The binder, a nanobody, covered a mostly helical face of the DEP domain of Caenorhabditis elegans LET-99, where phenylalanines and methionines formed a hydrophobic patch bordered by charged side chains. All structures and changes in binding described here came from computation, not measurement.

Target sequence: FRSNLSLKTNRRGLATAENSFSGKEAVDFLMIEMPRIIPNNVPERDKMQKFLEFMMDMNVISEAFPKKVKQRRPFSESRIYLFMK

Starting nanobody: QWQLVESGGGLVQAGGSLRLSCTASGFTISNLFFGWYRQTAGNEREWVAFISDDGYTIYADSVKGRFTISRDNAKNTVYLQMNSLKPEDTAVYYCATARILGGDPRNVEIYWGQGTPVTVSS

Folding the sequences together gives this model.
Amino acid sequence: FRSNLSLKTNRRGLATAENSFSGKEAVDFLMIEMPRIIPNNVPERDKMQKFLEFMMDMNVISEAFPKKVKQRRPFSESRIYLFMK
Amino acid sequence: QWQLVESGGGLVQAGGSLRLSCTASGFTISNLFFGWYRQTAGNEREWVAFISDDGYTIYADSVKGRFTISRDNAKNTVYLQMNSLKPEDTAVYYCATARILGGDPRNVEIYWGQGTPVTVSS
């Protein structure tokens, strides 16, 4: 999964995040990759979003530019993410 | 009361195979996503694989092509088939799921099993 995403430096205002990806890029990848894994099953975009939200819940990925309040937000394709280490 | 119990770990030679099981009690796995993690001494737990409630899978790069996560909802069990084992795969393996606390979807806890040790000798 990780090696198949095009990681890049993303910016938001003055903040930058190296080795990051957008939620949209991750969902787009899953939409392509999952039919190859489970033939004859057309993945729904909302289900792939739920998979990425689970990855957030399980601390595999996190928001690159979180809000000032440390409250976790739901997954969104419009946000930028990092793999956790 | 929720309980996850891993089994199937042990000592195996490099190149060998093991099948780990994770059996849930006190709840039904049917609508839950599950994962496997592993941990070596002095390190944080490392993600290995995830499976969705309807069978989609994602793997860490280090195990892709060698490990297969699967589920059997009738047995309330999640599996990890580990093939072509390497000494680097030596760890305690944990299954896990996300638990929503107090009905608040923003208040999530990772629920872990007790772990099953795997040792791969060269």

Numbering runs sequentially along each chain, without an antibody scheme.

## Trial 1: A98R

A98R was predicted to tighten the binder's hold relative to the starting design. In CDR3, Ala98 had touched only the target's Phe54. Arginine kept that contact, reached the target's Met58 and Asp57, and formed a salt bridge with the latter. Its long aliphatic stem and charged tip probably suited this boundary between hydrophobic and acidic surface. The variant became the working design.

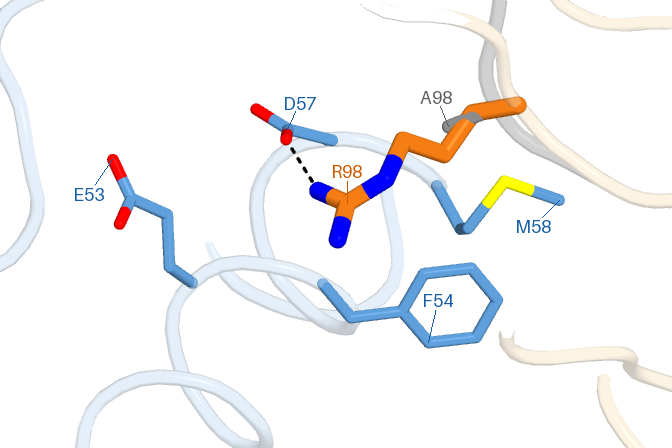
A98R, with the old side chain gray, the new one orange, and target residues Glu53, Phe54, Asp57 and Met58 blue. In every panel, a dashed line is a polar contact in that particular model; some don't hold up in repeat predictions, and the text doesn't count them.

## Trial 2: F33Y and R106G

With F33Y and R106G together, computed affinity fell far below that of the working design. Phe33 in CDR1 had rested against the target's Lys50, Phe51 and Phe54, while Arg106 in CDR3 had hydrogen-bonded to its Gln71. The variant could not be placed reliably and was dropped. Burying a hydroxyl may have been costly, but this trial did not separate the replacements.

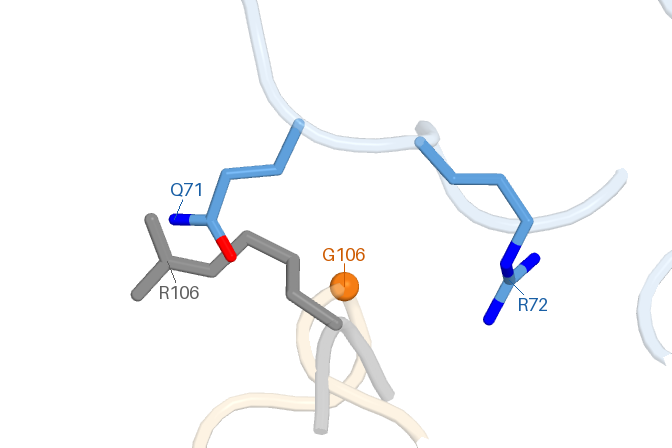
R106G beside target residues Gln71 and Arg72.

## Trial 3: I58Y

Given I58Y, the variant was expected to surpass the working design slightly. Ile58 in CDR2 had met the target's Phe1 and Phe51; tyrosine also reached Leu30 and Met34, plausibly covering more hydrophobic surface. Elsewhere, the binder's Arg106 gained a backbone hydrogen bond with target Arg72, while framework Trp47 lost target Met55. The replacement was kept.

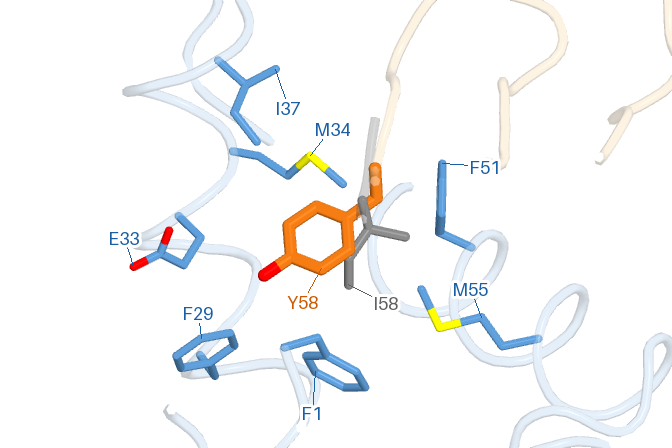
I58Y among target residues including Phe1, Met34 and Phe51.

## Trial 4: F33D and D54W

The variant with F33D and D54W was predicted to bind on par with the working design. The binder's Asp33 stayed against target Phe51 and Phe54 and formed a salt bridge with Lys50. In CDR2, Trp54 traded aspartate's salt bridge with target Lys47 for contact with Leu30, Met34, Ile37, Lys47 and Met48. The binder shifted, and its Asp53 paired with both lysines while its Tyr56 lost contacts. Gains and losses apparently balanced, and neither replacement was kept.

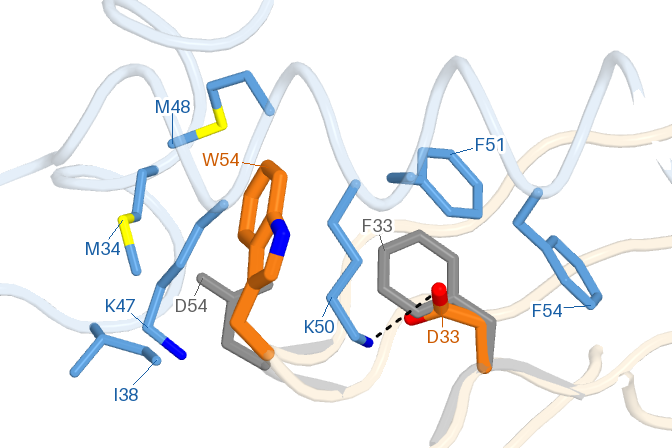
D54W and F33D, with the old binder laid onto the new pose, near target Lys47, Lys50, Phe51 and Phe54.

## Trial 5: D54E and Y58L

D54E with Y58L left the modelled hold slightly tighter than the working design's. The binder's Glu54 preserved the salt bridge to target Lys47 and, being longer, also lay against that residue. Its Leu58 retained target Phe1, Leu30 and Phe51 and exchanged Met34 for Met55. The binder's Trp47 gained target Phe1 and Met55, and its Tyr59 made a backbone hydrogen bond with Phe1. Both replacements were carried forward, though neither could be credited alone.

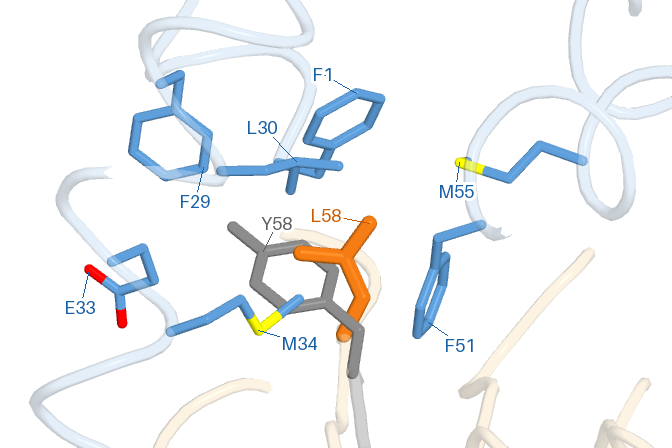
Y58L among target residues including Phe1, Leu30, Met34, Phe51 and Met55.

## Trial 6: F33V and F34M

With F33V and F34M, predicted affinity was about that of the working design. The binder's Val33 still reached target Phe51 and Phe54, suggesting that a smaller hydrophobic group could serve. Its Phe34 had only grazed target Phe54, and methionine made no lasting contact, so little was at stake there. The pair was not adopted.

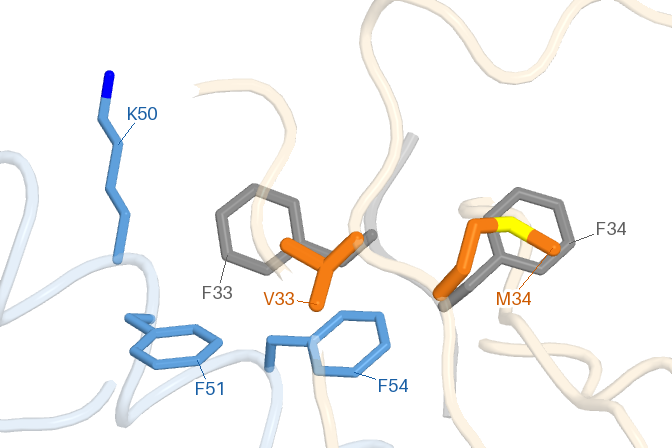
F33V and F34M beside target Lys50, Phe51 and Phe54.

## Trial 7: T57A

Given T57A, the variant was expected to roughly equal the working design. Thr57 in CDR2 had only brushed the target's Met34, Ile37 and Phe51, and alanine remained marginally in touch with Met34 and Phe51. The side chain seemed to contribute little, and threonine stayed.

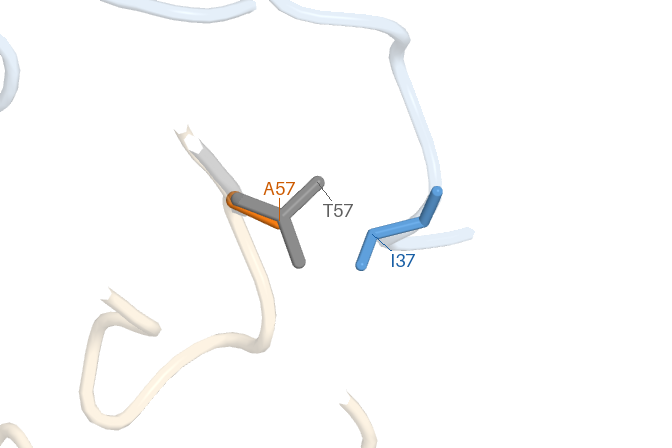
T57A near target Ile37.

## Trial 8: F33D and R98S

The variant with F33D and R98S was predicted to bind far more weakly than the working design. No dependable bound structure emerged. Serine could not reproduce the salt bridge from the binder's Arg98 to target Asp57, and aspartate put a charge where a ring had met target Phe51 and Phe54. Either might have caused the loss, and both were discarded.

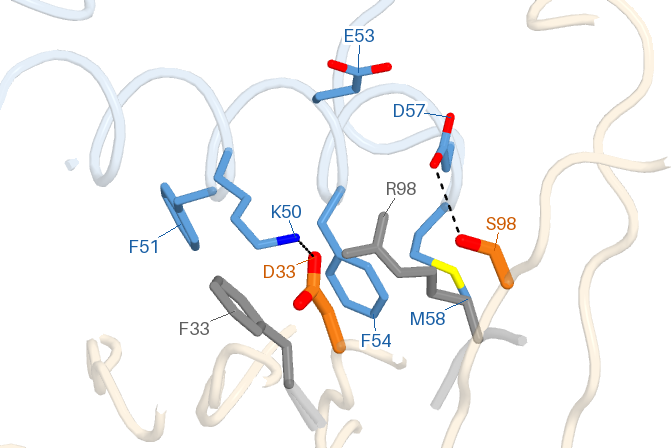
R98S and F33D near target residues including Phe51, Phe54, Asp57 and Met58.

## Trial 9: R106G

R106G alone left the predicted hold tighter than the working design's. By then the binder's Arg106 only skimmed target Gln71 and Arg72, and glycine was similarly peripheral to Asp57 and Arg72. The neighbouring binder residue Pro105, however, gained contact with target Pro74, so glycine may have let CDR3 settle against that loop. The replacement was kept. It also pointed to F33Y as the likelier liability in trial 2, although the background had changed.

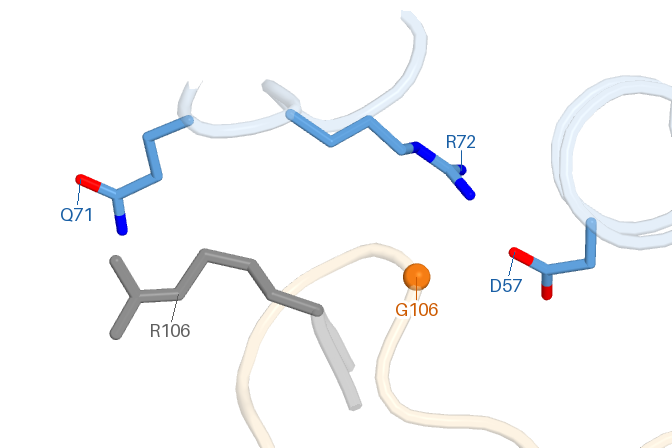
R106G with target Asp57, Gln71 and Arg72.

## Trial 10: L58F

With L58F, computed affinity was lowered relative to the working design. The ring kept target Phe1, Leu30 and Phe51 and added Phe29 and Met34, but lost Met55. The binder's Trp47 also lost target Phe1 and Met55, and its Phe50 lost target Met58. Since tyrosine had earlier edged out isoleucine, rings were not simply excluded; leucine more likely fitted better with its neighbours in this design. Leucine stayed.

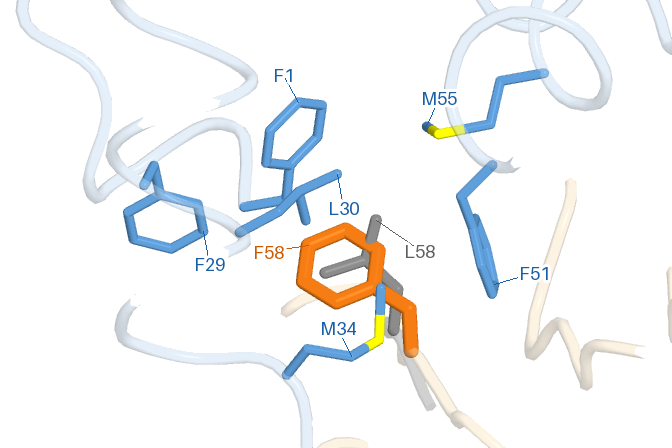
L58F among target Phe1, Phe29, Leu30, Met34, Phe51 and Met55.

## Trial 11: E54D and Y56D

Given E54D and Y56D, the variant was expected to fall far short of the working design. In CDR2, Asp54 still paired with target Lys47. Asp56 kept tyrosine's contacts with target Met34, Ile38 and Phe51 and its hydrogen bond to Asn41, but lost Met48, and the binder's Trp47 and Leu58 also shed contacts. A carboxylate on such nonpolar surface was the probable cost, though the pairing left that uncertain. Neither replacement was retained.

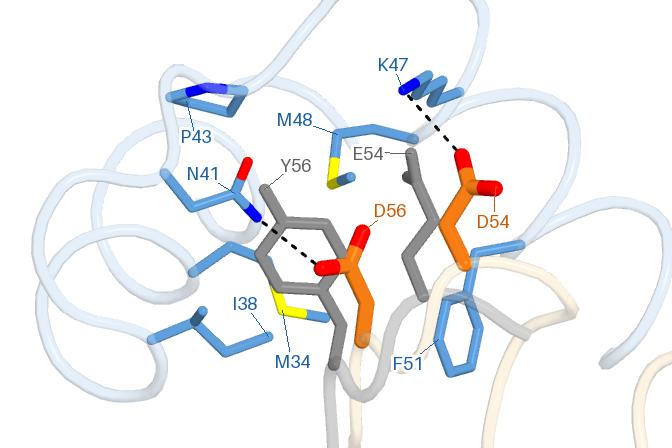
Y56D and E54D near target residues including Met34, Asn41, Lys47 and Met48.

## Trial 12: F33D

The F33D variant was predicted to bind far more weakly than the working design. The binder's Phe33 had leaned on target Phe51 and Phe54, whereas aspartate yielded no trustworthy complex and was rejected. Burying a charge against those rings was presumably unfavourable. Its tolerance in trial 4 may have depended on D54W and the shifted pose, where it paired with target Lys50.

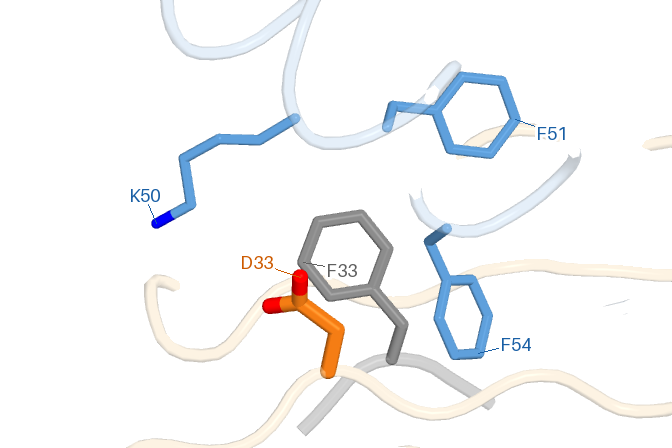
F33D beside target Lys50, Phe51 and Phe54.

## Trial 13: Y56D

Y56D alone left the modelled hold far looser than the working design's. Aspartate still touched target Met34 and Ile38 but lost Met48, Phe51 and the hydrogen bond to Asn41. The binder's Trp47 and Phe50 lost contacts too. This replacement could therefore account for trial 11, and the broad tyrosine ring appeared to matter on this hydrophobic stretch. Tyrosine remained.

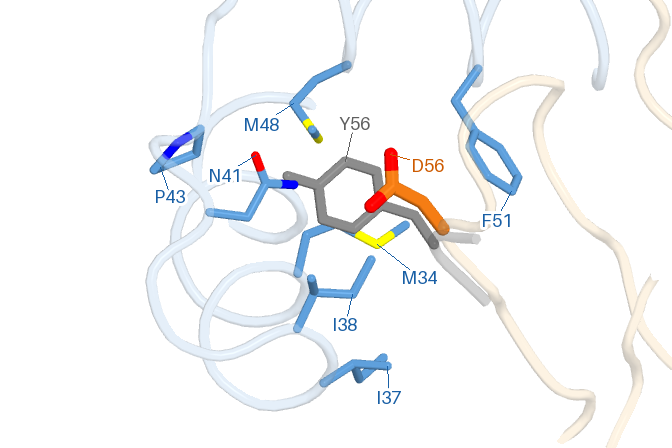
Y56D among target residues including Met34, Ile38, Asn41, Met48 and Phe51.

## Trial 14: I110W

With I110W, predicted affinity dropped far below the working design's. Like Ile110 in CDR3, tryptophan lay against target Met58, and it added a hydrogen bond to the backbone of Asp57. Across the interface, however, the binder's Tyr56 lost target Ile38 and Asn41, and its Trp47 lost Phe1. The bulky ring may have disturbed the binder's seating, but other contacts formed, leaving the size of the loss unexplained. Isoleucine was retained.

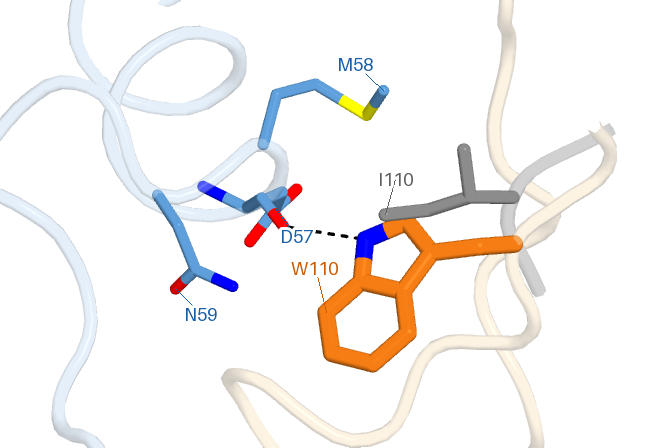
I110W beside target Asp57, Met58 and Asn59.

## Trial 15: T57E

Given T57E, the variant was expected to roughly match the working design. Glutamate only grazed target Met34, remaining as peripheral as threonine, while the binder's Tyr56 gained target Pro43 and lost its hydrogen bond to Asn41. The charge probably escaped burial. The replacement was not taken up.

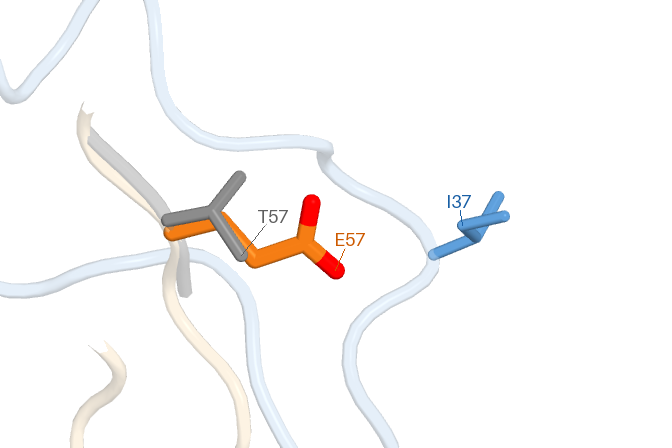
T57E near target Ile37.

## Trial 16: T97F

The T97F variant was predicted to bind slightly more weakly than the working design. At this CDR3 position, both threonine and phenylalanine scarcely reached target Met58. Contacts elsewhere were gained rather than lost, so they did not explain the decline. Threonine stayed.

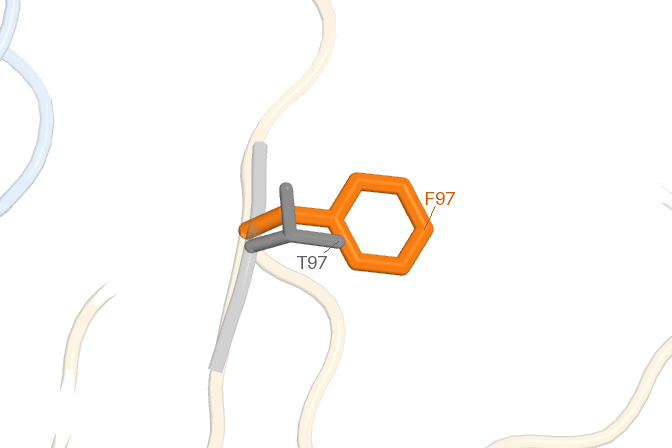
T97F, with no target residue close enough to be drawn.

## The resulting design

The best design carried D54E, I58L, A98R and R106G. It was predicted to bind far better than the starting nanobody, with a confidently modelled interface.

Final sequence: QWQLVESGGGLVQAGGSLRLSCTASGFTISNLFFGWYRQTAGNEREWVAFISDEGYTLYADSVKGRFTISRDNAKNTVYLQMNSLKPEDTAVYYCATRRILGGDPGNVEIYWGQGTPVTVSS

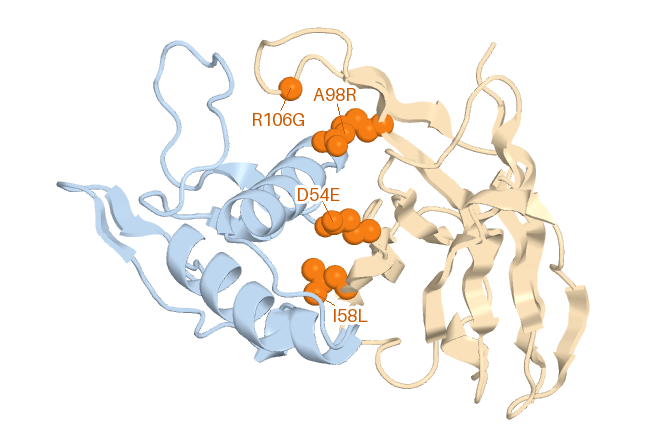
The final complex, with the target pale blue, the binder pale orange, and side chains that differ from the start as orange spheres.

## What the target wanted

The predictions favoured a hydrophobic centre, with the binder's Phe33, Tyr37, Trp47, Phe50 and Ile110 covering the target's Phe51, Phe54, Met55 and Met58. Beside it they favoured tyrosine at binder position 56 and leucine over phenylalanine at 58. Charge suited the rim, where the binder's Arg98 met target Asp57 and an acid at binder position 54 met target Lys47. Glycine was preferred to arginine at binder position 106, while 57 accepted alanine or glutamate without benefit.

Within the binder, the predictions argued against aspartate at 56, tryptophan at 110 and, mildly, phenylalanine at 97. Position 33 was best kept nonpolar: valine was tolerated alongside F34M, tyrosine was suspect, and aspartate passed only with D54W in a shifted pose.